Stepwise changes to a minibinder against a bacterial DUF7710 protein

The target is a bacterial DUF7710 domain-containing protein, possibly a single domain of it, with the sequence: MPSIHNPDSIWVFHGEAAQFSGGLFSTKVNAEDWITRHQLTGILTRYPLDTGVYDWAIDRQYFQPRKEYQRSPRFIGRFTSASQEHEHYVNGKREGDSDEFSTETGNDVSDQ

The starting binder has 83 residues: DIIDNILRAARGLLRRAKRAPGQEELIKQLKEAIKLIEKVKDDKENLKIQGFYYYDDDKGKNVFVIELEYKGKEYEWFLYIPQ

Structure prediction before any mutation:
Amino acid sequence: MPSIHNPDSIWVFHGEAAQFSGGLFSTKVNAEDWITRHQLTGILTRYPLDTGVYDWAIDRQYFQPRKEYQRSPRFIGRFTSASQEHEHYVNGKREGDSDEFSTETGNDVSDQ
Amino acid sequence: DIIDNILRAARGLLRRAKRAPGQEELIKQLKEAIKLIEKVKDDKENLKIQGFYYYDDDKGKNVFVIELEYKGKEYEWFLYIPQ
């Protein structure tokens, strides 16, 4: 069946220390299934569609260019915002839910 | 929430730094940044995020940058990511 909804974002997986992304997914669930199946280590990040991350960060006031080099093509093309929604994985398991005997509801020991 | 994402990114890098040899200074600076952000995160009226990003510096090193202002004082961390 054709989908009548266009996603406004996509989930991108980068293996730890990899230069290139290893997969793009329309849903977080599909990405997590793939990460789990292959026991992958890396970061799954939500990217806006049709908007570059540099422009996205400026539009949301998460970044303000203040130096000349921050407006250069080299900087813009290599910029990645760290404020995007994301999840860390180690060997297929979400990091930060590290209470290993809990299934998916792990304790957030850093939150008060 | 933007602050939650920032903390998640910083904590992720901290865990990565703890797994790598010789990263004592990176660990120290990450702990300092996380501690400050956790202390001030609920005082949103006085907190401005000026930059939270990764980039490659002019020597090709990957840098994690945290730039914020709290009660008129600016804080910056330039944190080199282990390879």

The target's site combines an aromatic patch (Y62, F63, F75, F79), an extended stretch from T80 to H88, and charged residues including E16, E95, R66 and R78. The binder meets it mainly with its first helix and first strand. Every structure and binding outcome here is computed, not measured. Each step modifies the working design, the best so far, and is compared with it.

1. For R15->N/R19->N, the predicted outcome is a loss. Both helix arginines originally form salt bridges with target E95, and R19 also with target E16. The variant cannot be placed reliably, plausibly because short, neutral asparagines cannot hold this acidic patch.

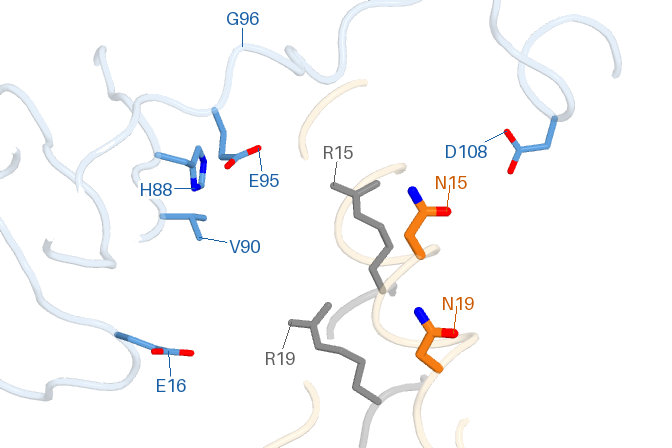
R15->N/R19->N near target E16 and E95, with old side chains gray, new ones orange and target residues blue. Each close-up shows one of several predicted models, with close polar atoms joined by dashes; a bond that most other predictions lack is treated as absent in the text.

2. With D1->S/N5->R/Y53->H, predicted binding holds steady. On the strand, H53 keeps the tyrosine's contacts with target F63, F75 and F79 but not its hydrogen bond to Q70. On the helix, R5 trades a hydrogen bond to target S83 for contact with E85. Position 1 has no lasting partner.

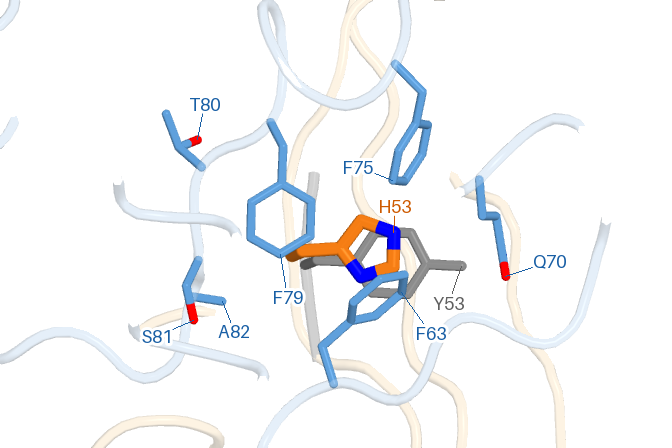
Y53->H among target F63, Q70, F75 and F79.

3. For the N5->L/R11->K variant, modelled binding strength persists. Leucine cannot make the side-chain hydrogen bond to target S83 and leans on E85 instead, while K11 grazes target E100. New hydrogen bonds from binder R8 and Q50 may compensate.

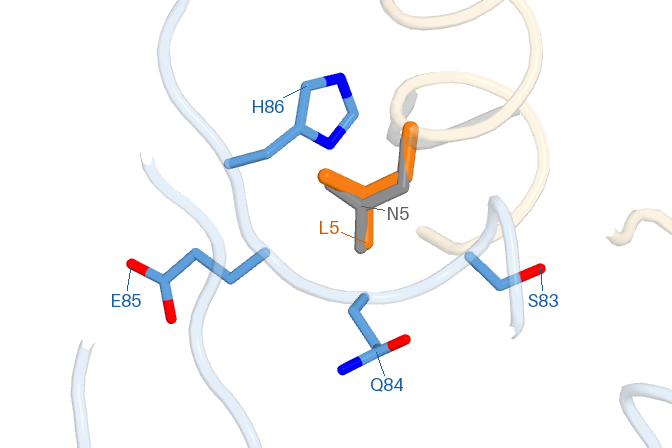
N5->L beside target S83, Q84 and E85.

4. N5->Y/R19->F: a worse binder, by prediction. No dependable bound arrangement emerges. Phenylalanine cannot reproduce the salt bridges to target E16 and E95, and R19 is also replaced in step 1, which points to its charge, although the bulky Y5 may contribute.

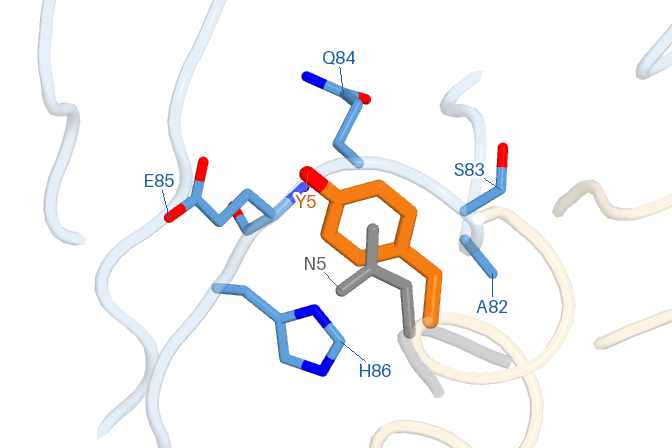
N5->Y, laid onto the earlier pose, near target S83, Q84 and E85.

5. The R16->K/Y54->F substitutions are neutral for predicted affinity. K16 lets go of target E16. F54 keeps the backbone hydrogen bond to target T80 and the contact with A82, so the tyrosine hydroxyl appears dispensable here.

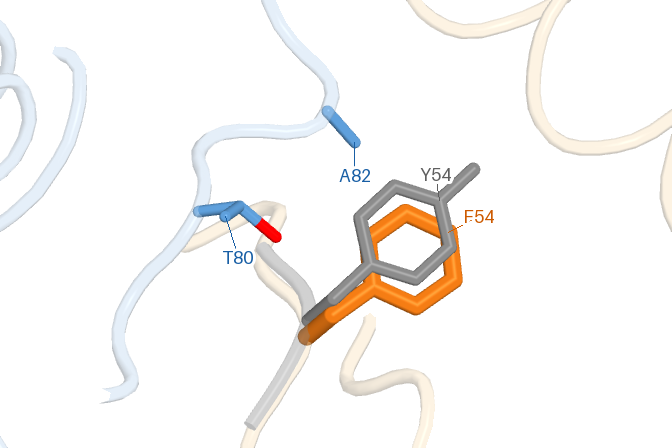
Y54->F beside target T80 and A82.

6. For Q50->S/Y54->T/E67->D, the computed outcome is a wash. Threonine suits a strand and adds hydrogen bonds to target T80 and S81. The shorter S50 and D67, however, lose a hydrogen bond and a salt bridge to target R66, perhaps cancelling any benefit.

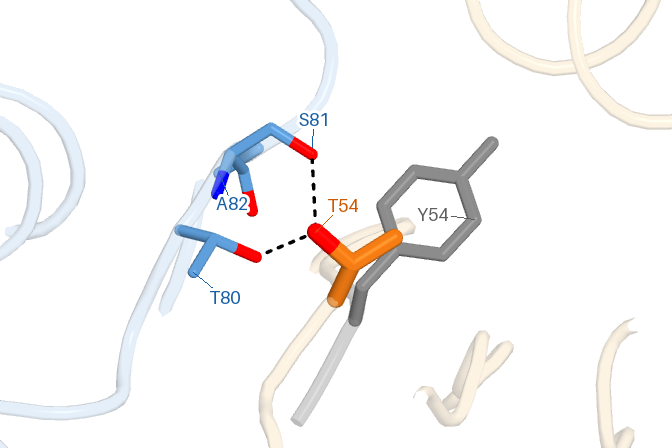
Y54->T beside target T80, S81 and A82.

7. With F52->M/F64->Y, predicted binding stays level. M52 preserves both backbone pairing and contact with target A82, neither of which seems to need a ring. On the second strand, Y64 gives up only a glancing contact with the same alanine.

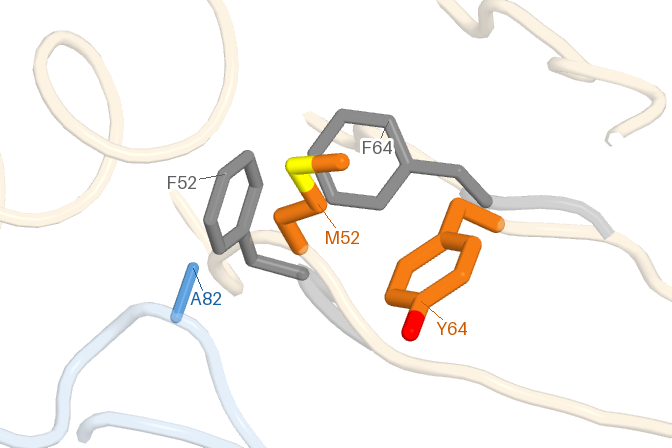
F52->M/F64->Y near target A82, with the old binder laid onto the new pose.

8. For Y55->V/D56->Y, expected binding strength is maintained. Valine still reaches target F75 and adds R78, while Y56 lies against that arginine in place of a salt bridge. Packing may substitute for charge pairing here. No change has yet been kept.

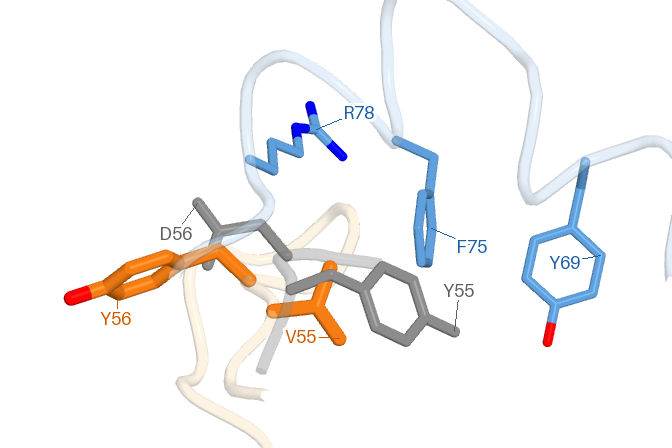
Y55->V/D56->Y near target Y69, F75 and R78.

9. N5->P/G51->E: a far better binder in the model, and the new working design. G51 only brushed target Y62 and F63, whereas E51 hydrogen bonds to the S81 and S83 side chains and the A82 and S83 backbone. P5 still touches target S83, near the helix start where proline is most easily tolerated. The binder also repositions, and its strand changes register: Y53 replaces Y54 as the backbone partner of target T80, and Y54 moves to F75. This realignment may underlie the gain, but neither change is tested alone.

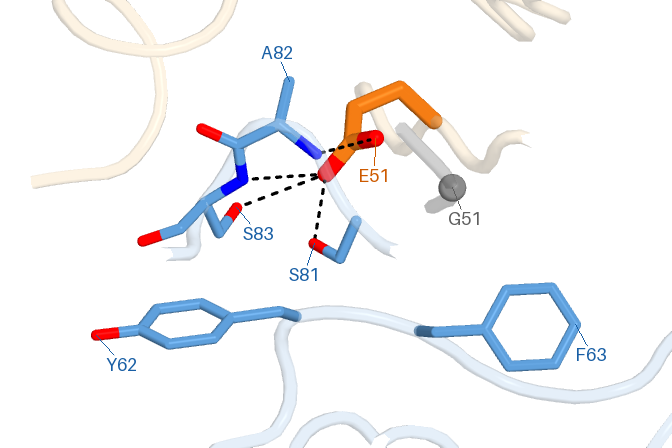
G51->E with target Y62, F63, S81, A82 and S83.

10. The A9->Y/Q50->K/Y54->W substitutions sharply reduce predicted affinity. The large rings gain neighbours, Y9 against target I43, A82 and H86, and W54 against Y69 and R78 as well as F75. Yet K50 loses its hold on target F63 and Q64, and binder Y53 leaves S81 and A82. The added bulk may disturb the strand's fit.

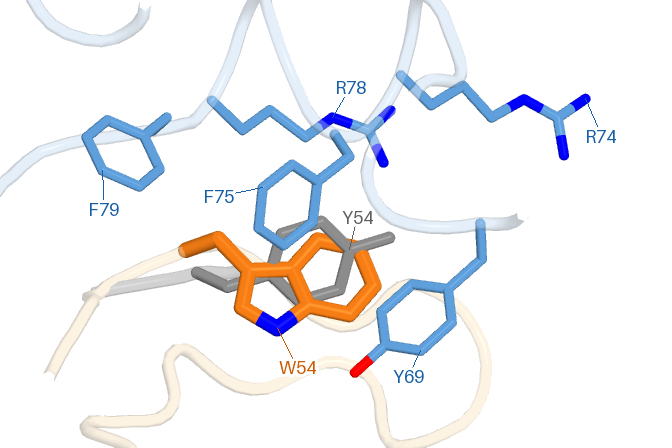
Y54->W among target Y69, F75 and R78.

11. For K18->E/Y54->R, the predicted outcome is a large loss. The helix gives up a faint contact with target E100, and the binder moves, although R54 still touches F75. Both new charges may be repelled, the glutamate by target E100 and the arginine by R74 and R78.

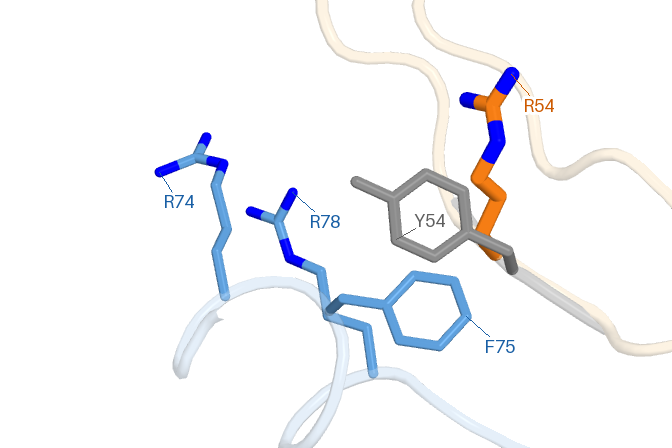
Y54->R near target R74, F75 and R78.

12. With R15->H/Y53->T/D57->Y, modelled binding deteriorates greatly. H15 loses the salt bridge to target E95, and loop residue Y57 those to R74 and R78. T53 keeps its backbone pairing with target T80 but no longer covers S81 and A82, and the binder is displaced. Losing charge pairs at both ends of the site is a likely contributor.

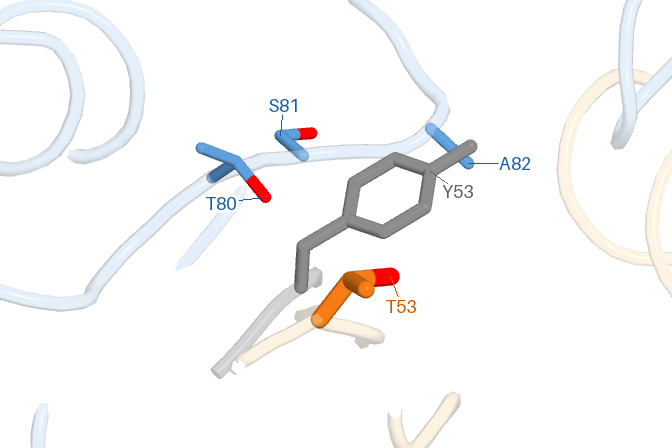
Y53->T beside target T80, S81 and A82.

13. For R11->Q/R16->P/Q50->D, predicted binding strength shrinks drastically. No trustworthy complex results. The original residues engage target F101, E16, and F63 with Q64, respectively. A mid-helix proline could distort the binder besides removing the salt bridge to target E16, but the causes cannot be separated.

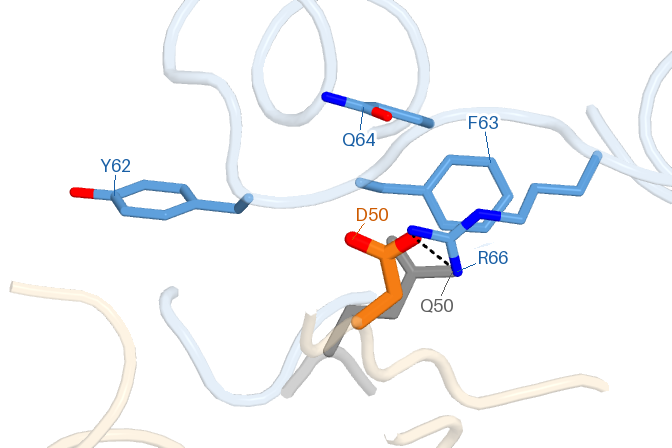
Q50->D near target Y62, F63, Q64 and R66.

14. D1->N/I2->H: a better binder by computation, and both changes are carried forward. H2 rests against target Y62 as isoleucine did, and position 1 remains without a steady partner. The contacts do not explain the gain.

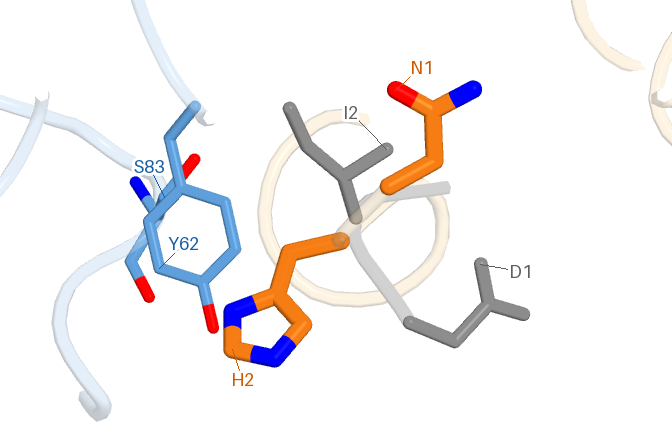
D1->N/I2->H near target Y62 and S83.

15. The R8->Y/F52->N substitutions lower predicted affinity. Y8 replaces a salt bridge to target E87 with a hydrogen bond. In the present register F52 nestles among target F63, F75 and F79, and the smaller, polar asparagine loses F63, suggesting a poorer match to this hydrophobic patch. The binder shifts, and its R16 releases target E16.

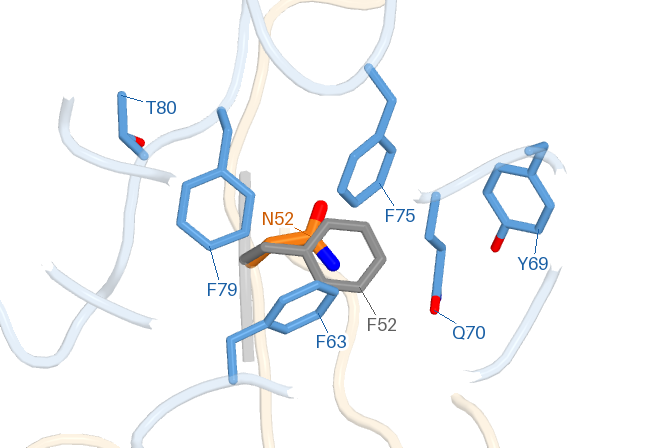
F52->N among target F63, F75 and F79.

16. For G12->A/E51->G, the computed outcome is a heavy loss. A12 presses on target H88, which glycine only skimmed, and G51 gives up the hydrogen bonds to S81, A82 and S83. The strand slips back toward its starting register, with F52 paired to target A82, while binder R8 and R16 lose contacts. Crowding by the new methyl group, loss of the glutamate, or both could be responsible.

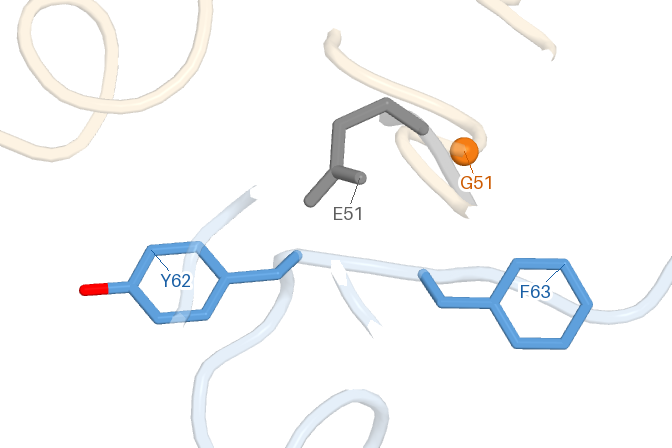
E51->G near target Y62 and F63, with the old binder laid onto the new pose.

17. With P5->N/Y53->H, predicted binding deteriorates. N5 restores a hydrogen bond to the target S83 backbone. H53 keeps its pairing with target T80 but, of the tyrosine's packing partners, retains only A82. Links to target K67, Q70 and R78 also disappear, which may outweigh the new bond.

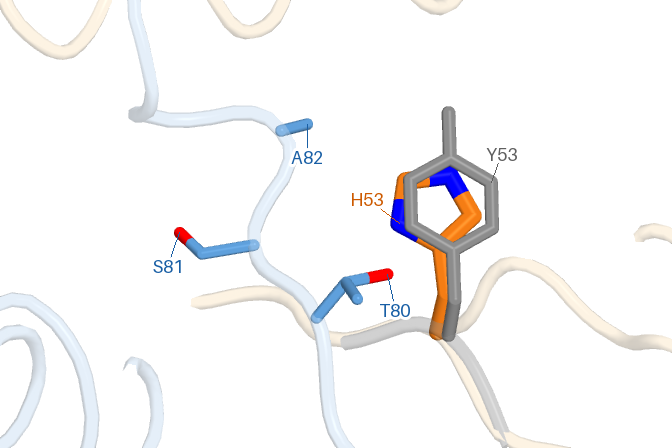
Y53->H beside target T80, S81 and A82.

18. For P5->N/E51->G/Y53->H, predicted binding strength grows, and all the changes are kept. N5 again bonds to target S83. G51 now pairs backbone to backbone with target A82, H53 adds a side-chain hydrogen bond to T80, and binder I6 gains contact with A82. Only E51->G separates this variant from step 17, so glycine helps in this setting, perhaps by letting the backbones approach. Unlike in step 16, the newer register survives, suggesting that glycine's value depends on the residues around it.

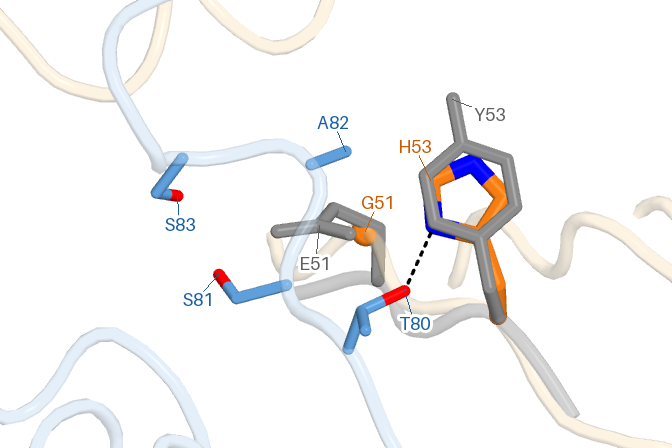
E51->G/Y53->H along target T80, S81, A82 and S83.

The best design overall comes from step 18. It has a confidently modelled interface and is predicted to bind far better than the start, despite differing only by D1->N/I2->H/Y53->H. Its sequence is: NHIDNILRAARGLLRRAKRAPGQEELIKQLKEAIKLIEKVKDDKENLKIQGFHYYDDDKGKNVFVIELEYKGKEYEWFLYIPQ

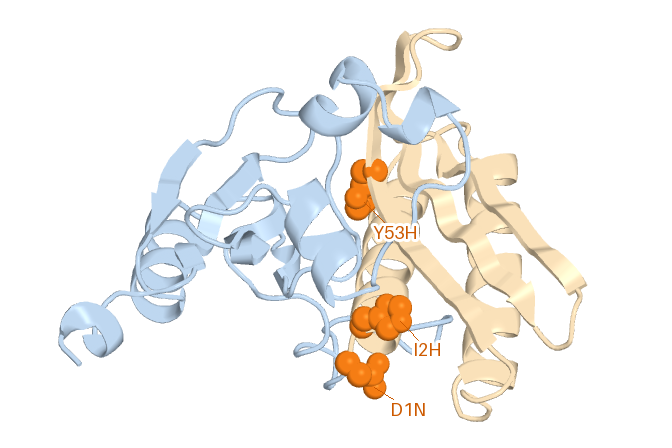
The final complex, with the target pale blue, the binder pale orange and side chains that differ from the start as orange spheres.

The predictions favor a binder strand aligned so that position 51 meets target A82 and position 53 pairs with T80. Glycine at 51 suits N5 and H53, while glutamate works with P5 and Y53. In this register, the preferred arrangement has a hydrophobic ring at 52 among target F63, F75 and F79, tyrosine at 54 against Y69 and F75, and glutamine at 50 beside F63 and Q64.

On the helix, they favor histidine at 2 by target Y62 and S83, small residues at 9 and 12, and arginines at 8, 15, 16 and 19 facing target E87, E95 and E16. Acidic binder residues at 57, 67 and 76 complement the target's R74, R78, R66 and K67.

The models argue against removing the helix arginines or D57, placing proline mid-helix, making position 52 small and polar, or putting tryptophan or arginine at 54. These changes were all made in combination with others, so each warning is an inference.